Supplementary Note: Sequence Changes in a Nanobody Directed at a Cyclic-Phosphate Processing Receiver Domain-Containing Protein

The target was a cyclic-phosphate processing Receiver domain-containing protein from a marine sediment metagenome; the sequence used may be one domain of it. The binder was a 120-residue nanobody. Both chains are numbered sequentially from their first residue, so binder positions do not follow an antibody numbering scheme.

Target sequence: MLKIYLDDIRTPPDSSWLVVRSVEDFKERILSASVPISALSFDHDLGDKVPDGYDATKWFVEYAMDNEEIAQNLKIVIAHSDNTPGRENIAAYFESARAHSVFNDDLIIERSPAMLNNRASK

Starting binder sequence: DVQLVESGGGLVQPGGSLRLSCAASGDIFIIAVAGWYRQAPGKQRELVATILANGSTKYADSVKGRFTISRDNAKNTVYLQMNSLRPEDTAVYYCNAVVERRDGTLTDYWGQGTLVTVSS

Predicted structure:
Amino acid sequence: MLKIYLDDIRTPPDSSWLVVRSVEDFKERILSASVPISALSFDHDLGDKVPDGYDATKWFVEYAMDNEEIAQNLKIVIAHSDNTPGRENIAAYFESARAHSVFNDDLIIERSPAMLNNRASK
Amino acid sequence: DVQLVESGGGLVQPGGSLRLSCAASGDIFIIAVAGWYRQAPGKQRELVATILANGSTKYADSVKGRFTISRDNAKNTVYLQMNSLRPEDTAVYYCNAVVERRDGTLTDYWGQGTLVTVSS
Repeated sequence: MLKIYLDDIRTPPDSSWLVVRSVEDFKERILSASVPISALSFDHDLGDKVPDGYDATKWFVEYAMDNEEIAQNLKIVIAHSDNTPGRENIAAYFESARAHSVFNDDLIIERSPAMLNNRASK
Repeated sequence: DVQLVESGGGLVQPGGSLRLSCAASGDIFIIAVAGWYRQAPGKQRELVATILANGSTKYADSVKGRFTISRDNAKNTVYLQMNSLRPEDTAVYYCNAVVERRDGTLTDYWGQGTLVTVSS
């Protein structure tokens, strides 16, 4: 089972997460995955004038809408951004998609902002 | 603010058709996700159909092949075409939409519902 951590700066909480640093890399890993993807964790802000984690979220939900196996395999989404409006948009989009049966009803959606003191200067 | 208003409900014989409309007005940049739900007396509300901003759709098994969800972004309106109606389709139908407002925030809205009665 694959776990993907989208963040341009931070490292994930443990080594079980595969790190991608951009929306382009995120898409490439999703499209090329040879094993089920069970977890996604999203930052919002991925750099100046580049696609952000909300863009990645919208893309993933559209992809899952057309790819039922992708939608059925996902078990947890974490919005880990310290950007409160961005974190809320990511989580709210997944919550809406779950409510509209794009994902299983038991999909876990967490708002879990990263801690500044232990991980990165912001 | 945003308001959703459903219309098009009514009484129809089995095998008949109805078209529901859900018109959104107010502070709307785009309807990000929309759907139709229904609630029969004494039952839990259930999702009937979903449509995304890109036009992708998904349906409950009980309505596949009979119902079609669509949207008109210029009018901020979502439709449900209901064909081959059955008595089991009798319910209050609600429009739900997650709207991206002009300030970029996402907010969930519900309509007041429109009654569909399928009776011989």

All structures and binding outcomes described here were computed from modelled interfaces; none was measured.

In the starting model, the nanobody sat across target helices and the adjoining loop at Ser101 and Val102. Binder Val33 (CDR1) packed on target Tyr93 and His100, and the backbone of binder Gly35 hydrogen-bonded to His100. From CDR2, binder Leu52, Asn54, Ser56 and Lys58 covered a patch around target Glu62 and Met65, with Lys58 also hydrogen-bonding to the backbone of target Ser101. From CDR3, binder Asn96 hydrogen-bonded to target His100, Val98 packed on Ser96, and Leu106 packed on Tyr54, Asn89, Ala92 and Tyr93. Each design below was compared with the best design so far, called the baseline.

Design 1 carried G35Q, in CDR1. With this mutation in place, the binder was predicted to bind the target far worse, and the baseline was kept. Gly35 had met target His100 through its backbone; Gln35 had no reliable modelled placement, so its contacts could not be read. A likely reason is that the longer side chain needed room that glycine had left free.

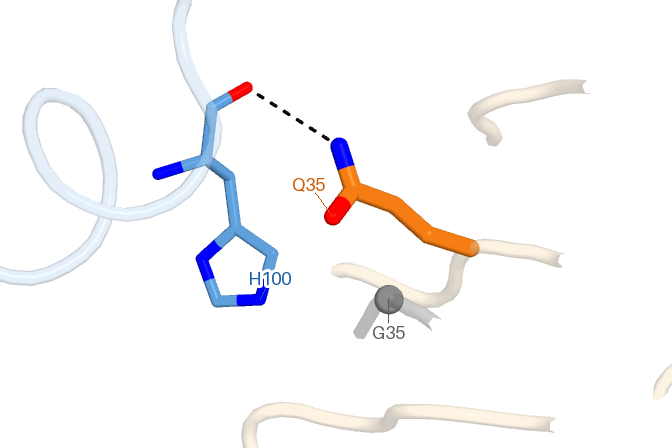
Close-up of G35Q beside target His100, with the old side chain in gray, the new one in orange and the target residue in blue. The close-ups each come from a single predicted structure, whose polar contacts are dashed; the description keeps to bonds found in a majority of the models.

Design 2 combined N54H in CDR2 with V98H in CDR3. Making both mutations lowered predicted binding, and the baseline was unchanged. Asn54 had packed on target Glu62 and Val98 on target Ser96, but neither histidine was placed with confidence. Histidine is larger than either original residue, which may have disturbed the fit, though the pair does not show which mutation was responsible.

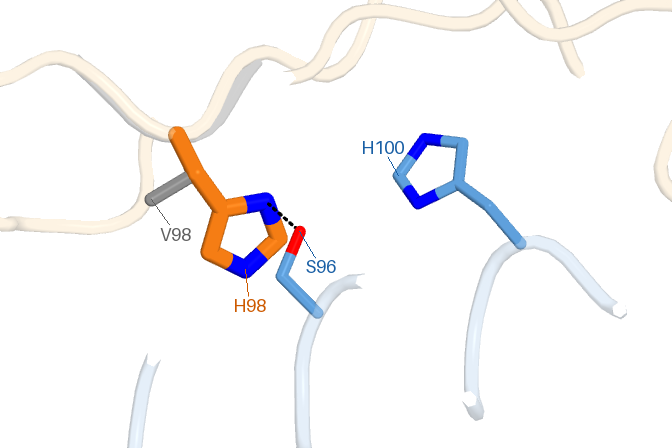
Close-up of V98H, with target Ser96 and His100.

Design 3 carried V33F, in CDR1. Against the baseline, predicted binding was far stronger, and V33F was carried forward. Val33 had packed on target Tyr93 and His100; Phe33 kept both and added Val61, Ser96 and Ala97. Elsewhere, binder Ser56 gained a hydrogen bond to target Asp66, while Leu106 lost its packing on Asn89. The larger aromatic ring probably filled this mostly hydrophobic and aromatic patch better than valine.

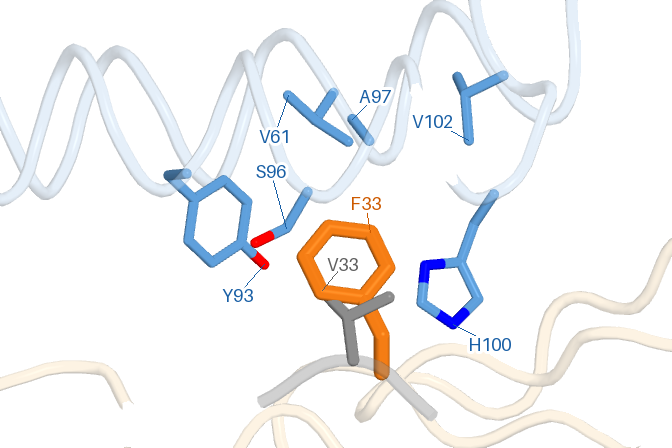
Close-up of V33F, with target Val61, Tyr93, Ser96, Ala97, His100 and Val102.

Design 4 carried R101F, in CDR3. On this prediction, the mutation made binding stronger, and the design became the baseline. Neither Arg101 nor Phe101 held a steady contact with the target. Nearby, however, binder Glu100 exchanged a hydrogen bond to target Tyr54 for a salt bridge with target Lys58, and the backbone of binder Gly104 gained a hydrogen bond to Tyr54. The benefit may therefore have been indirect, with the loss of a positive charge beside Glu100 leaving that acid freer to pair with the target lysine.

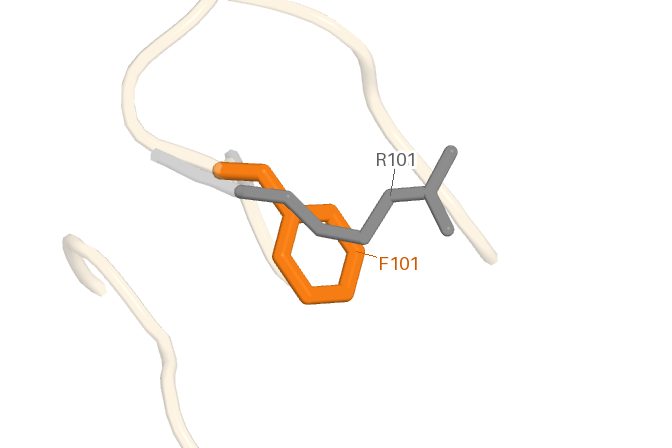
Close-up of R101F, where no target residue lies close enough to be drawn.

Design 5 combined F33M in CDR1 with N96S in CDR3. With both in place, the binder was predicted to bind far worse, and the baseline stood. Met33 still packed on target Tyr93, Ser96, Ala97 and His100 but lost Val61, while Ser96 of the binder made only marginal contact with target His100, to which Asn96 had hydrogen-bonded. The bonds from binder Ser56 to Asp66 and Gly104 to Tyr54 also disappeared, as did the salt bridge from Glu100 to target Lys58. Loss of the aromatic ring and the shorter side chain at position 96 could each have contributed; their effects were not separated.

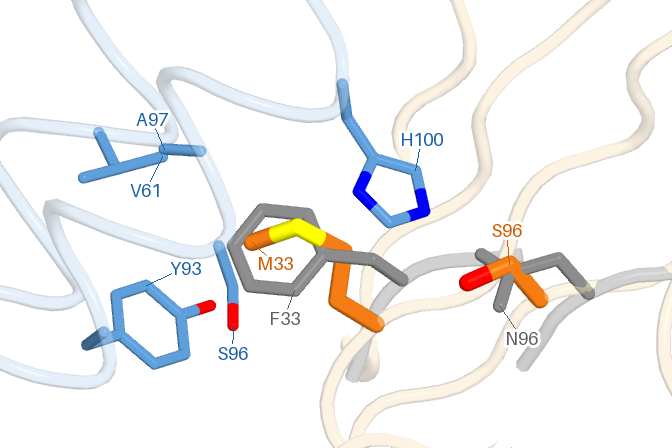
Close-up of F33M and N96S, with target Val61, Tyr93, Ser96, Ala97 and His100.

Design 6 combined N96D with T105S, both in CDR3. Together they raised predicted binding, and both were carried forward. Asp96 kept the hydrogen bond to target His100 that Asn96 had made, and position 105 remained at the margin of target Asn89 with either residue. An acid may suit a neighbouring histidine, which can carry positive charge, but the gain cannot be assigned to N96D alone.

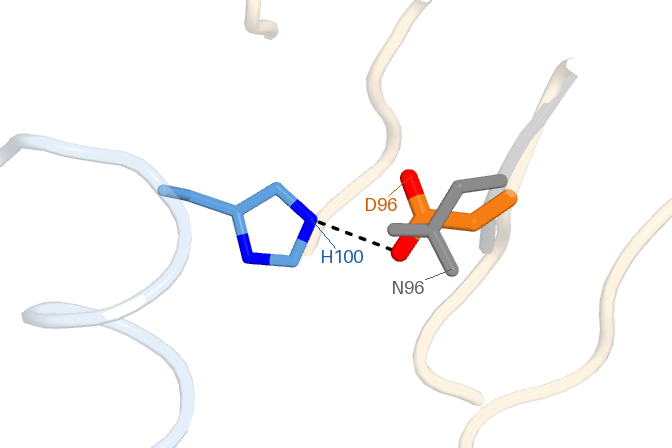
Close-up of N96D beside target His100.

Design 7 combined S56R in CDR2 with V98T in CDR3. Against the baseline, predicted binding was far weaker, and neither mutation was kept. Ser56 had hydrogen-bonded to target Asp66; Arg56 packed on Glu62, Met65 and Asp66 and formed salt bridges with both acids. Thr98 still packed on target Ser96, as Val98 had. These contacts do not explain the loss, and the two mutations were not tested apart. Added charge pairing was evidently not enough to secure a better prediction.

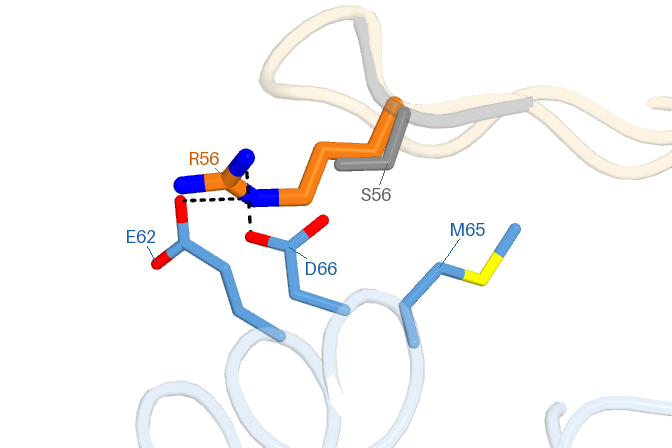
Close-up of S56R, with target Glu62, Met65 and Asp66.

Design 8 carried S56N, in CDR2. On this prediction, the mutation made binding weaker, and Ser56 was retained. Asn56 kept the hydrogen bond to target Asp66 and also packed on Met65, so the listed contacts offer no explanation. The larger side chain may have fitted less comfortably than serine.

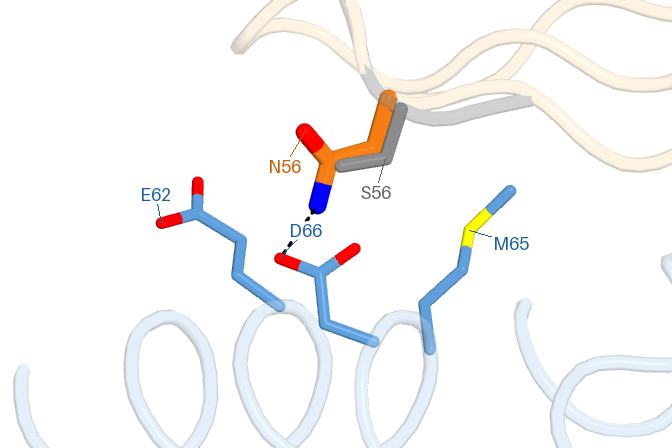
Close-up of S56N, with target Glu62, Met65 and Asp66.

Design 9 carried L106H, in CDR3. With this mutation, the binder was predicted to bind far worse, and the baseline remained. Leu106 had packed on target Ala92 and Tyr93. His106 touched more, packing on Tyr54, Asn89, Ala92 and Tyr93 and hydrogen-bonding to Tyr54 and the backbone of Tyr93, while binder Ser56 lost its bond to Asp66. The polar ring may have been a poor substitute for leucine's hydrophobic side chain, despite the extra contacts.

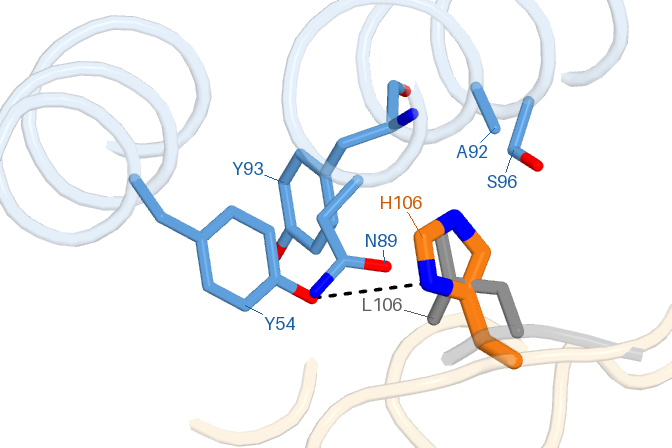
Close-up of L106H, with target Tyr54, Asn89, Ala92, Tyr93 and Ser96.

Design 10 carried L52P, in CDR2. Making this mutation sharply lowered predicted binding, and Leu52 was retained. Leu52 had packed on target Glu62, Met65 and Val102; Pro52 reached only Met65. Proline's smaller, more rigid side chain probably covered this patch less well.

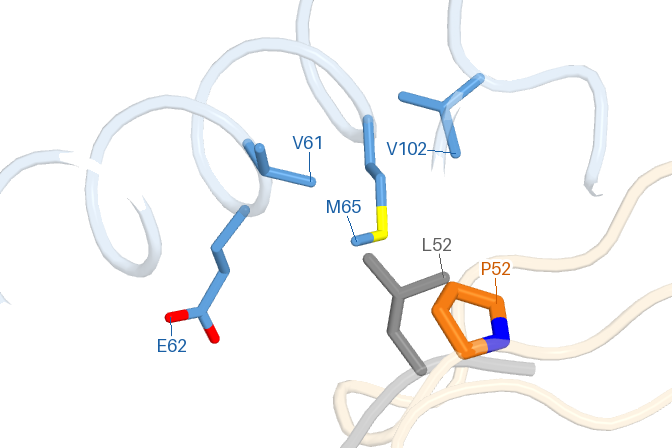
Close-up of L52P, with target Val61, Glu62, Met65 and Val102.

Design 11 carried E100D, in CDR3. Against the baseline, predicted binding was weaker, and Glu100 stayed. Glu100 had formed a salt bridge with target Lys58; Asp100 instead hydrogen-bonded to target Tyr54. Both residues are acidic, so the shorter side chain of aspartate is the likelier cause of the lost salt bridge. New packing by binder Ala32 on Tyr93 and Thr50 on Met65 did not offset the change.

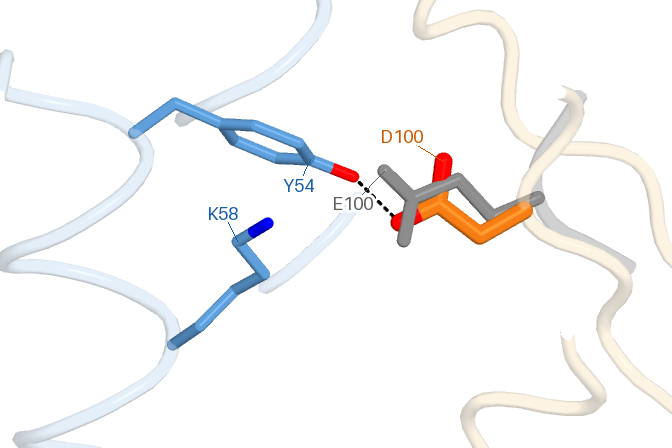
Close-up of E100D, with target Tyr54 and Lys58.

Design 12 combined A32D in CDR1 with T107S in CDR3. On this prediction, the pair made binding far weaker, and the baseline was kept. Ala32 had only grazed target Tyr93, whereas Asp32 packed on it; position 107 had no steady target contact before or after. Placing a charged group against an aromatic residue without a listed partner may have been costly, although T107S was not tested separately.

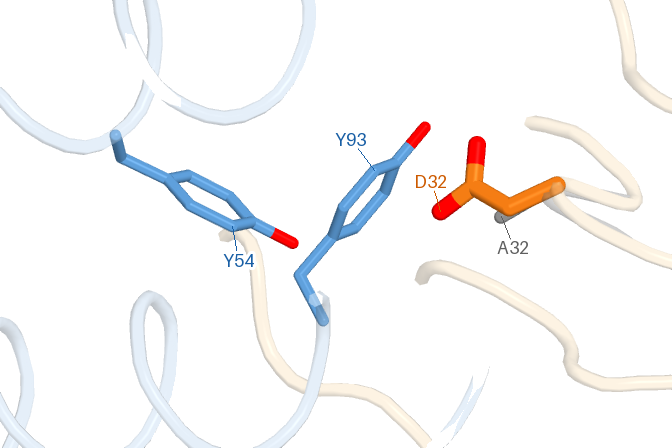
Close-up of A32D, with target Tyr54 and Tyr93.

Design 13 carried K58N, in CDR2. With this mutation in place, the binder was predicted to bind far worse, and Lys58 was retained. Lys58 had packed on target Met65 and hydrogen-bonded to the backbone of Ser101; Asn58 kept only the packing. Binder Leu47 also lost its packing on His100, while Glu100 gained a hydrogen bond to Tyr54. Asparagine's shorter side chain probably could not replace lysine's reach.

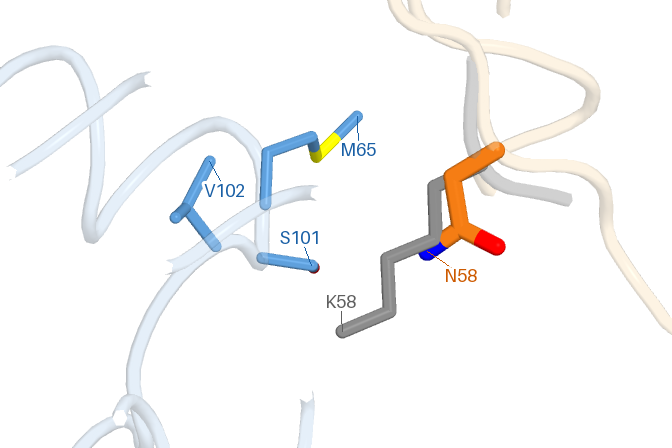
Close-up of K58N, with target Met65, Ser101 and Val102.

Design 14 combined G35R in CDR1 with K58L in CDR2. Making both mutations sharply lowered predicted binding, and the baseline was unchanged. Gly35 had lain at the edge of target His100, and Lys58 had packed on Met65 and bonded to the backbone of Ser101. Neither replacement had a dependable modelled position. Arginine's bulk and leucine's inability to hydrogen-bond through its side chain are both plausible causes, but they were not separated.

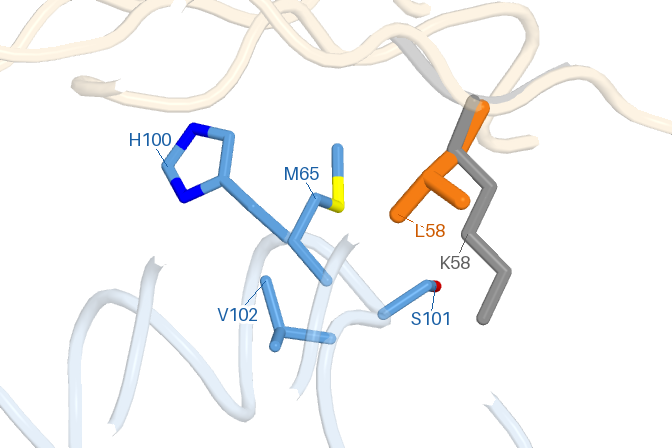
Close-up of K58L laid onto the earlier design's pose, with target Met65, His100, Ser101 and Val102.

Design 15 carried L106V, in CDR3. Against the baseline, predicted binding was far weaker, and Leu106 was retained. Leu106 had packed on target Ala92 and Tyr93; Val106 packed instead on Tyr54 and Asn89, with a backbone hydrogen bond to Asn89. Binder Phe33 lost Val61, Ser56 lost its bond to Asp66, and Val98 lost Ser96, although Tyr37 and Thr50 gained contacts with the target. Valine is hydrophobic but smaller, so it may have filled the site less completely.

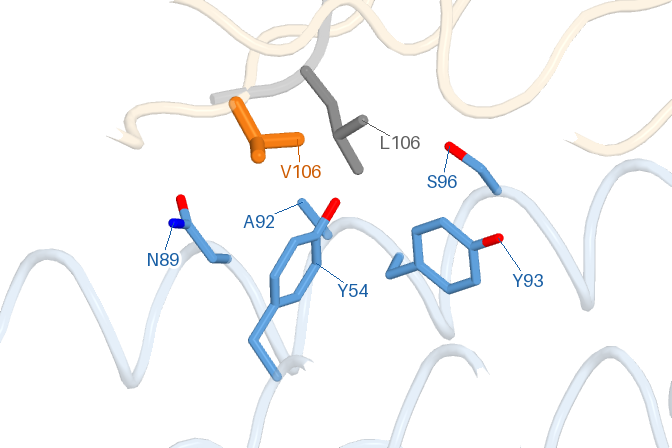
Close-up of L106V, with target Tyr54, Asn89, Ala92, Tyr93 and Ser96.

The best design overall was Design 6, which carried V33F, R101F, N96D and T105S and was predicted to bind far better than the starting binder.

Final binder sequence: DVQLVESGGGLVQPGGSLRLSCAASGDIFIIAFAGWYRQAPGKQRELVATILANGSTKYADSVKGRFTISRDNAKNTVYLQMNSLRPEDTAVYYCDAVVEFRDGSLTDYWGQGTLVTVSS

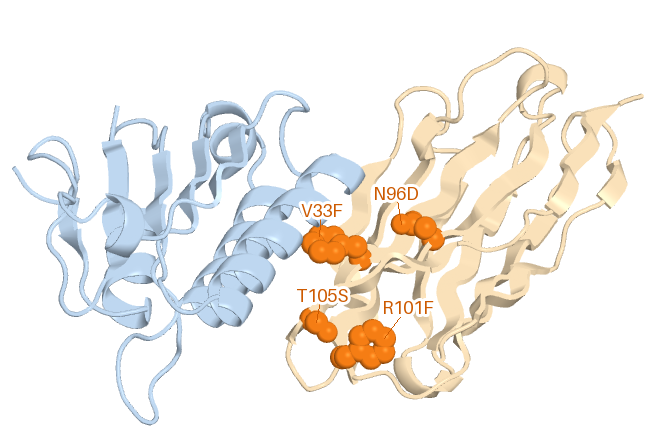
The whole final complex, with the target in pale blue, the binder in pale orange and the side chains that differ from the start as orange spheres.

For this target, the predictions favored a large aromatic residue at binder position 33, against target Val61, Tyr93, Ser96, Ala97 and His100, and leucine at position 106, against Ala92 and Tyr93. Both histidine and valine at 106 fared far worse. They also favored leucine at 52, facing Glu62, Met65 and Val102, and lysine at 58, which combined packing on Met65 with a hydrogen bond to the backbone of Ser101.

Among polar positions, the predictions favored glutamate over aspartate at 100, where it paired with target Lys58, and small serine at 56, near Asp66. Aspartate at 96 was compatible with His100, but its benefit was seen only alongside T105S. Phenylalanine at 101 helped without touching the target.

The predictions advised against bulk at position 35: glutamine fared far worse alone, as did arginine when paired with K58L. Changes at 32, 54 and 98 also accompanied losses, but always with a second mutation, so caution there is provisional. More contacts did not reliably mean stronger predicted binding, as S56N and L106H showed.